# Designing a minibinder against a Synergistota redox-active protein (C_GCAxxG_C_C)

Target sequence: MTLKLLAEVHHVKLEDQVMKAALGMNGSGRYGAQCGLVEGMIMFLGIWGDLKGYSYGRIQMICNLYAEKFEKTFGSLTCGRLRPEAEATAEDPAHACRELKVKALLMDLAFLDIIEAIVGF

Starting binder, the first reference: SDDEFFDRLAARILRHFVRALRAQGIDSEAELFEALFELVDDAADYRADFRRDFRRARGDRDARRDLVADFLDFGRRKEARIIREVARRRR

Nothing here is measured: every structure and every effect on binding is a model's prediction.

## Mutant 1

What do the binder changes V to S at position 18, E to D at 29, F to Y at 33 and V to L at 40 do to the interaction?

Prediction: They loosen it greatly, leaving no reliable pose. Binder V18 rests against target A117 and I118, a nonpolar patch that may suit serine poorly, though no change is tested alone.

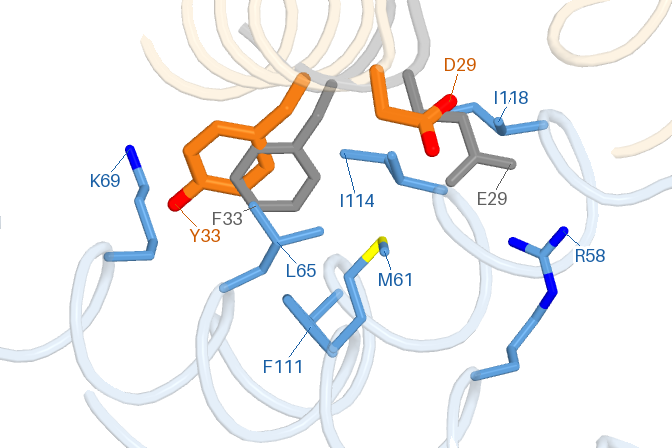
F to Y at 33 and E to D at 29, overlaid on the reference pose near target R58 and F111, with old side chains gray, new ones orange and target residues blue. In every panel, a dashed line is a polar contact in that particular model; some don't hold up in repeat predictions, and the text doesn't count them.

## Mutant 2

Do E to G at position 29 and L to M at 32 cost any binding?

Prediction: Yes, a great deal, and the placement becomes uncertain. In the reference, E29 pairs with target R58 and L32 touches target I118. Glycine removes the charge and may destabilize the binder's second helix.

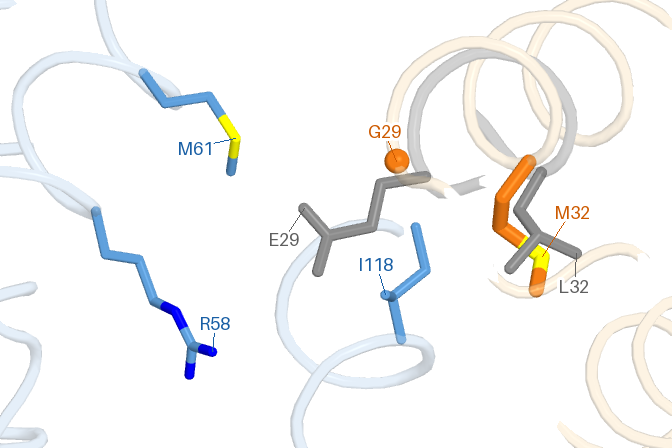
E to G at 29 and L to M at 32, near target R58, M61 and I118.

## Mutant 3

Where does the mutant with L to Q at position 14 and V to I at 18 stand?

Prediction: Far behind the reference, without a dependable pose. The original pair covers target D113, I114, A117 and I118. Added polarity at 14 or added bulk at 18 could disturb that fit.

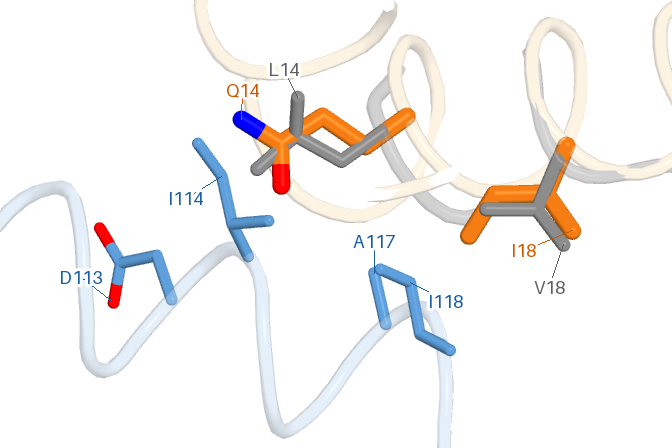
L to Q at 14 and V to I at 18, overlaid near target I114 and A117.

## Mutant 4

What do R to F at position 22, E to D at 34, L to W at 36 and F to Q at 37 do to the interaction?

Prediction: They loosen it sharply, and no clear pose emerges. Binder F37 lies against target K69, M107, A110, F111 and I114, a largely hydrophobic surface that glutamine probably covers poorly.

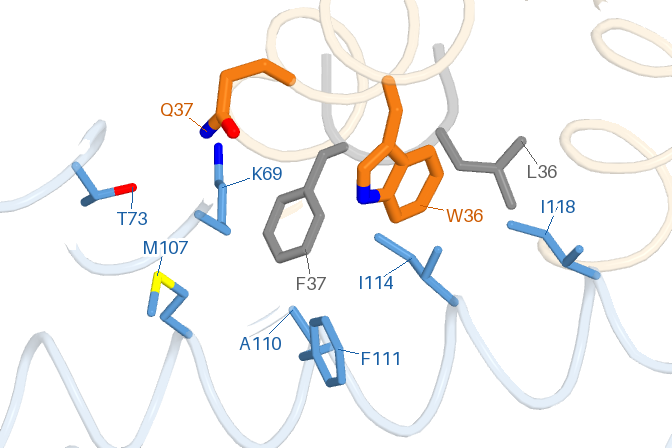
F to Q at 37 and L to W at 36, overlaid near target F111 and I114.

## Mutant 5

Do V to A at position 18, A to R at 30, F to H at 33 and F to M at 37 cost any binding?

Prediction: Yes, much is lost, along with a definite pose. Both binder phenylalanines meet target F111 and I114, so replacing them together may erode the hydrophobic center of the interface.

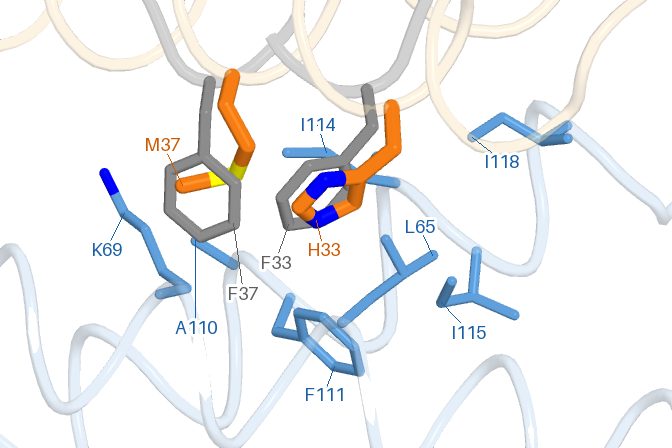
F to H at 33 and F to M at 37, near target F111 and I114.

## Mutant 6

Where do F to Y at positions 33 and 37, L to K at 36 and V to I at 40 leave the binder?

Prediction: Behind the reference, in a shifted pose. Binder Y33 leaves target F111 and I114 and hydrogen-bonds to R58. Binder K36 trades target I114 for the backbone of I118 and F121. The new polar groups may favor this slide toward the target's C-terminus.

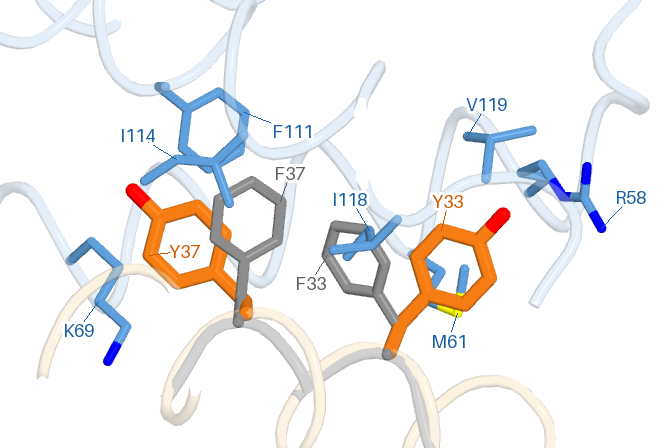
F to Y at 33 and 37 near target R58 and F111, with the old binder overlaid on the new pose.

## Mutant 7

What do L to I at position 14, E to P at 34, L to Y at 36 and D to S at 41 do to the interaction?

Prediction: They loosen it severely, leaving the pose unresolved. Proline may distort the binder's second helix, and serine cannot keep D41's salt bridge to target K69.

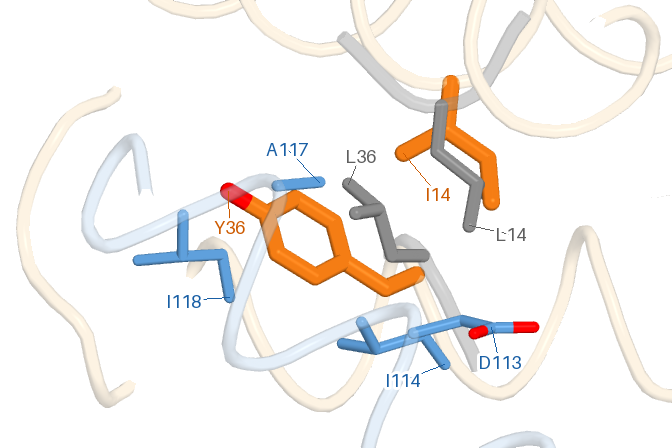
L to I at 14 and L to Y at 36, overlaid near target D113 and I114.

## Mutant 8

Do R to F at position 22, F to M at 33, F to Y at 37 and D to E at 41 cost any binding?

Prediction: Yes, heavily, with no trustworthy pose. Phenylalanine's side chain cannot replace binder R22's hydrogen bond to the target I118 backbone, and methionine removes a ring from beside target F111. Either could contribute.

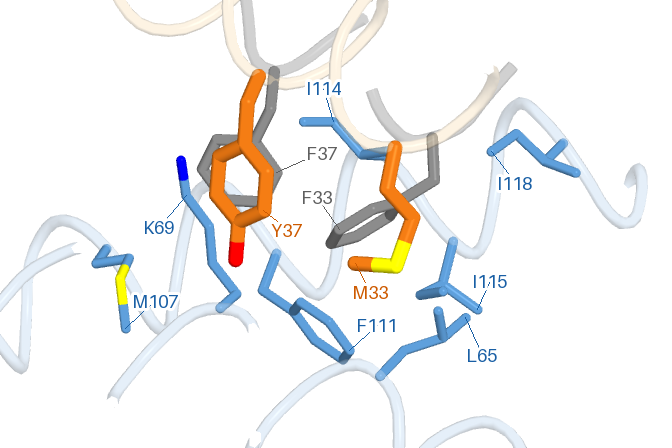
F to M at 33 and F to Y at 37, overlaid near target K69 and F111.

## Mutant 9

Where does the mutant with L to I at position 14 and V to L at 18 stand?

Prediction: Far behind the reference, with no settled placement. Both residues stay hydrophobic, which suggests that shape matters where the originals meet target I114, A117 and I118.

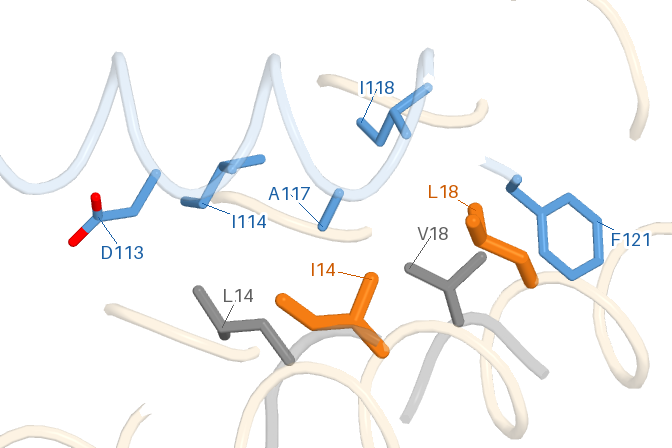
L to I at 14 and V to L at 18, near target I114 and A117.

## Mutant 10

What do R to Y at position 15, V to F at 18, R to I at 22 and D to K at 41 do to the interaction?

Prediction: They loosen it greatly, and the pose is uncertain. Two new rings may crowd target A117, while lysine puts a like charge where binder D41 pairs with target K69.

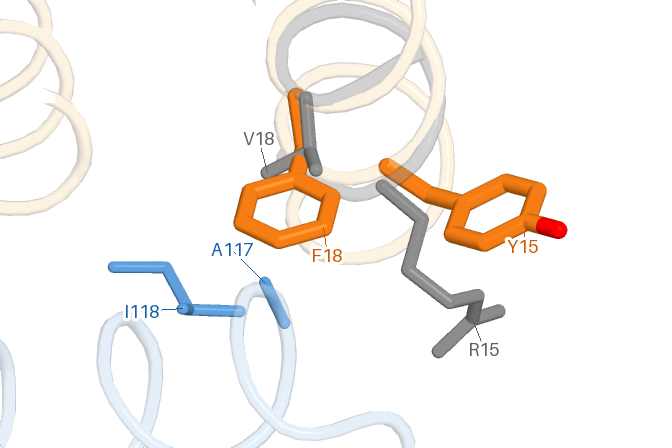
R to Y at 15 and V to F at 18, overlaid near target A117 and I118.

## Mutant 11

Do R to P at position 22 and F to H at 33 cost any binding?

Prediction: Yes, a large amount, and no firm pose remains. Proline gives up the hydrogen bond to target I118 and may disrupt the binder's first helix. Histidine offers target F111 a more polar partner.

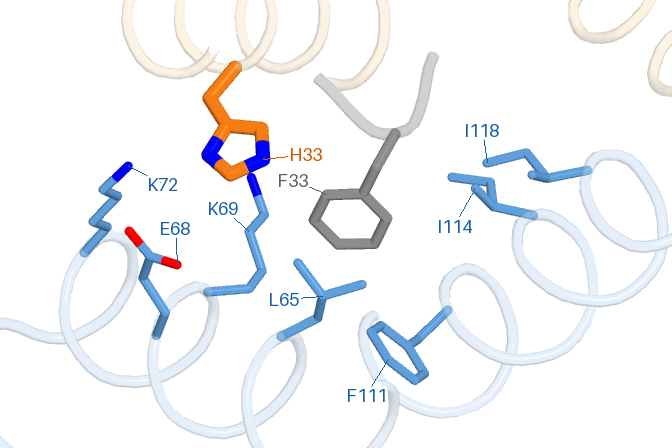
F to H at 33, overlaid near target K69, F111 and I114.

## Mutant 12

Where do F to Y at position 33 and F to W at 37 leave the binder?

Prediction: Ahead of the reference, which this mutant replaces. Binder Y33 keeps target F111 and I114, leaves K69 and adds L65, I115 and I118. Binder W37 retains F37's partners. The larger aromatics probably fill this surface better, although their contributions cannot be separated.

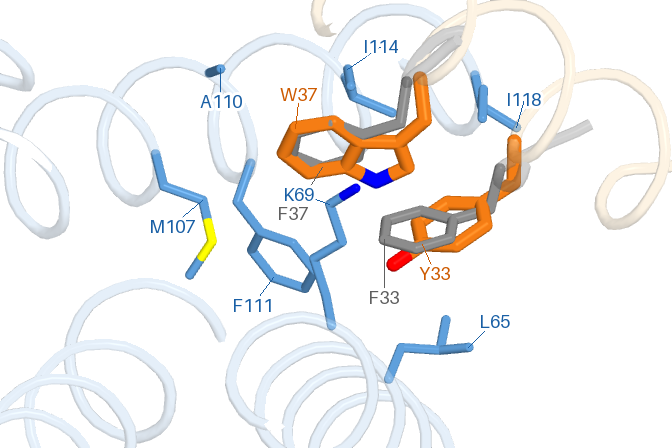
F to Y at 33 and F to W at 37, near target L65, F111 and I114.

## Mutant 13

What do S to Y at position 1, L to F at 32, W to Q at 37 and R to F at 47 do to the interaction?

Prediction: They loosen it drastically, leaving no credible pose. Glutamine again removes the ring facing target M107 and F111, a plausible cause. Binder R47's hydrogen bond to the target L106 backbone is also forfeited.

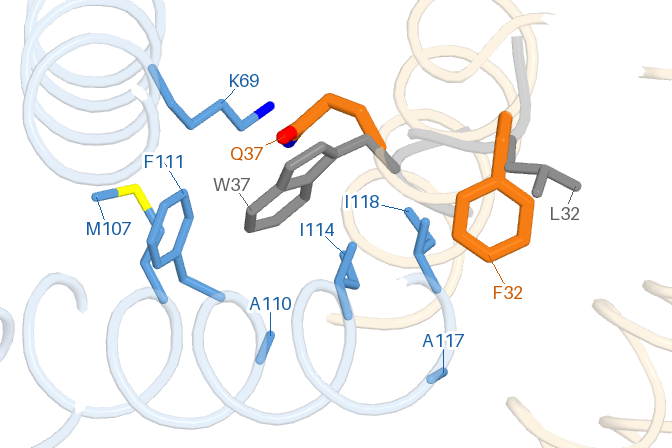
W to Q at 37 and L to F at 32, overlaid near target F111 and I118.

## Mutant 14

Do R to E at position 15 and D to E at 41 cost any binding?

Prediction: No notable cost; binding roughly holds, and the reference stays. Binder E15 still touches target A117, and binder E41 still pairs with target K69. The contact at 15 apparently needs no positive charge.

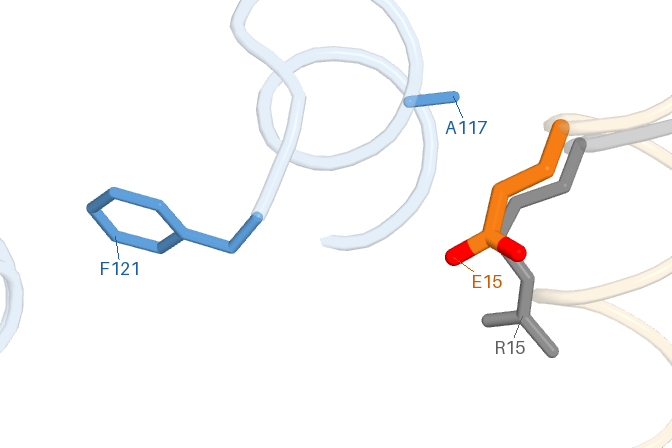
R to E at 15, near target A117 and F121.

## Mutant 15

Where do L to I at position 14, R to Y at 22, L to F at 32 and Y to W at 33 leave the binder?

Prediction: Far behind the reference, with its placement in doubt. Binder Y33 already nestles among target L65, F111 and I115, so tryptophan may be too large, though the other changes could be responsible.

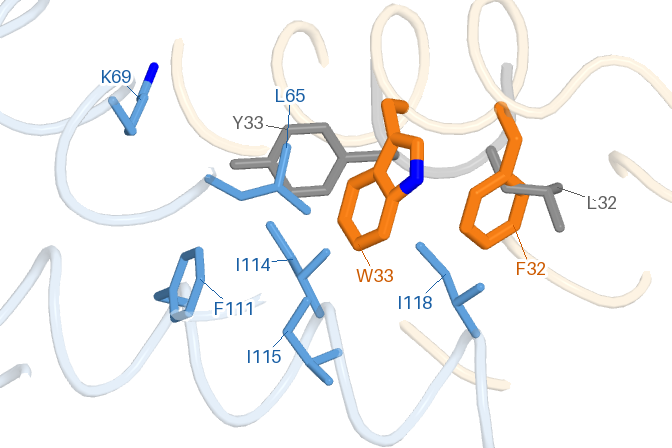
Y to W at 33 and L to F at 32, overlaid near target L65 and I118.

## Mutant 16

What do D to L at position 3, E to A at 4, L to Q at 32 and R to V at 51 do to the interaction?

Prediction: They tighten it, and all four enter the reference. Binder L3 extends the contact with target L5 to V9 and L109, while A4 removes a negative charge near target E8. Binder Q32 still meets target I118, and V51 only grazes target L106. Elsewhere, binder D7 gains a hydrogen bond to target H10, and binder E29 loses its salt bridge. Better packing and less repulsion plausibly explain the gain.

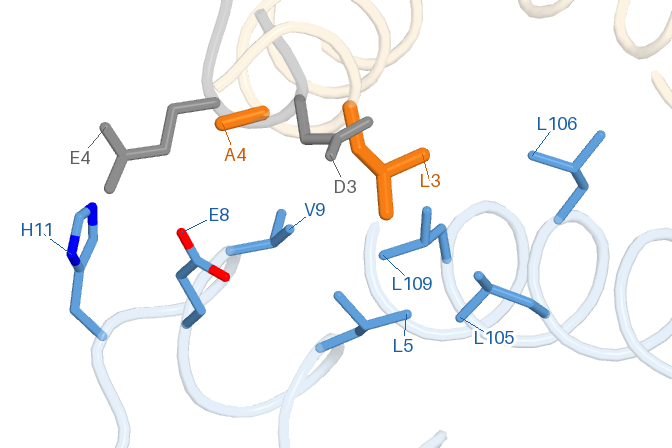
D to L at 3 and E to A at 4, near target L5, E8, V9 and L109.

## Mutant 17

Do L to W at position 3, D to S at 7, A to S at 11 and D to Q at 41 cost any binding?

Prediction: Yes, binding weakens. Binder W3 reaches target L105 and L106 but leaves V9. Binder S7 hydrogen-bonds to target D113 instead of H10, and Q41 drops the salt bridge to target K69. These losses seem to outweigh the gains.

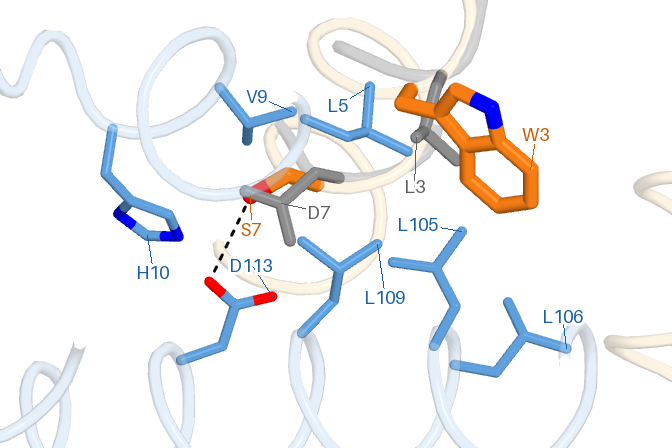
L to W at 3 and D to S at 7, near target V9, H10 and D113.

## Mutant 18

Where do L to G at position 3, V to D at 18, R to L at 22 and E to M at 29 leave the binder?

Prediction: Far behind the reference. Binder G3 releases target L5, V9 and L109, and binder L22 loses the hydrogen bond to target I118. Binder D18 sets a charge against nonpolar target A117. The contact M29 adds with target M61 apparently cannot compensate.

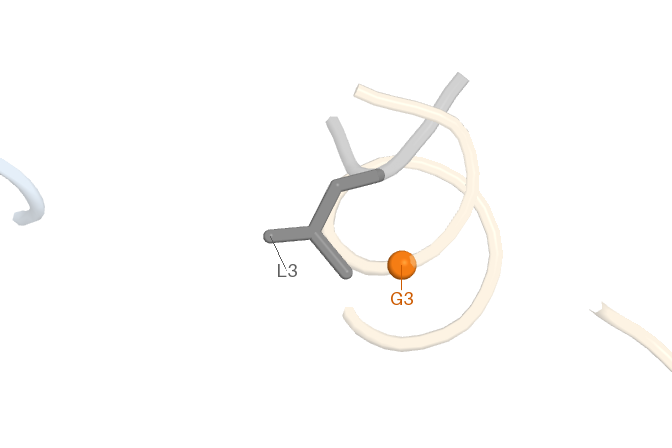
L to G at 3, with the old binder overlaid on the new pose.

## What the target wants

Mutant 16 is the best design, with predicted binding far better than the start. It carries L3, A4, Q32 and V51, plus Y33 and W37 from mutant 12.

Final sequence: SDLAFFDRLAARILRHFVRALRAQGIDSEAEQYEALWELVDDAADYRADFVRDFRRARGDRDARRDLVADFLDFGRRKEARIIREVARRRR

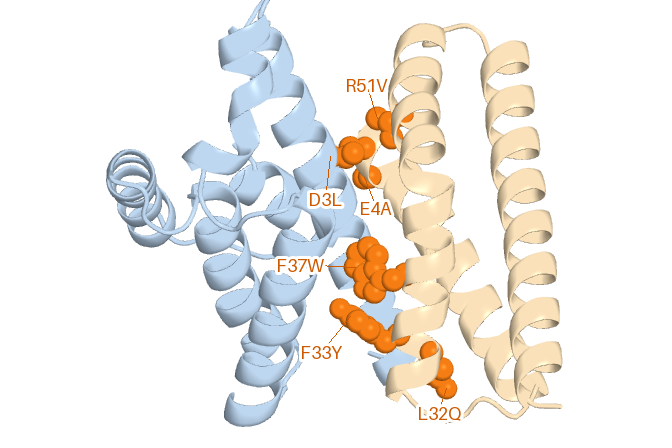
The final complex, with the target pale blue, the binder pale orange and side chains that differ from the start as orange spheres.

The predictions favor aromatics at binder positions 33 and 37, best as Y and W together, over target F111 and I114. They also favor leucine at 3 against target L5, V9 and L109, alongside a neutral residue at 4. Around this packing, the better designs keep an acid at 41 for target K69, arginine at 22 for the target I118 backbone, and the binder's D7, L14, V18 and L36. Binder position 15 tolerates glutamate, and 32 tolerates glutamine.

The predictions disfavor proline or glycine in the binder's contact helices, nonaromatic residues at 37, loss of the acid at 41, and even conservative swaps at 14 and 18. Every mutant combines changes, so each of these preferences remains an inference.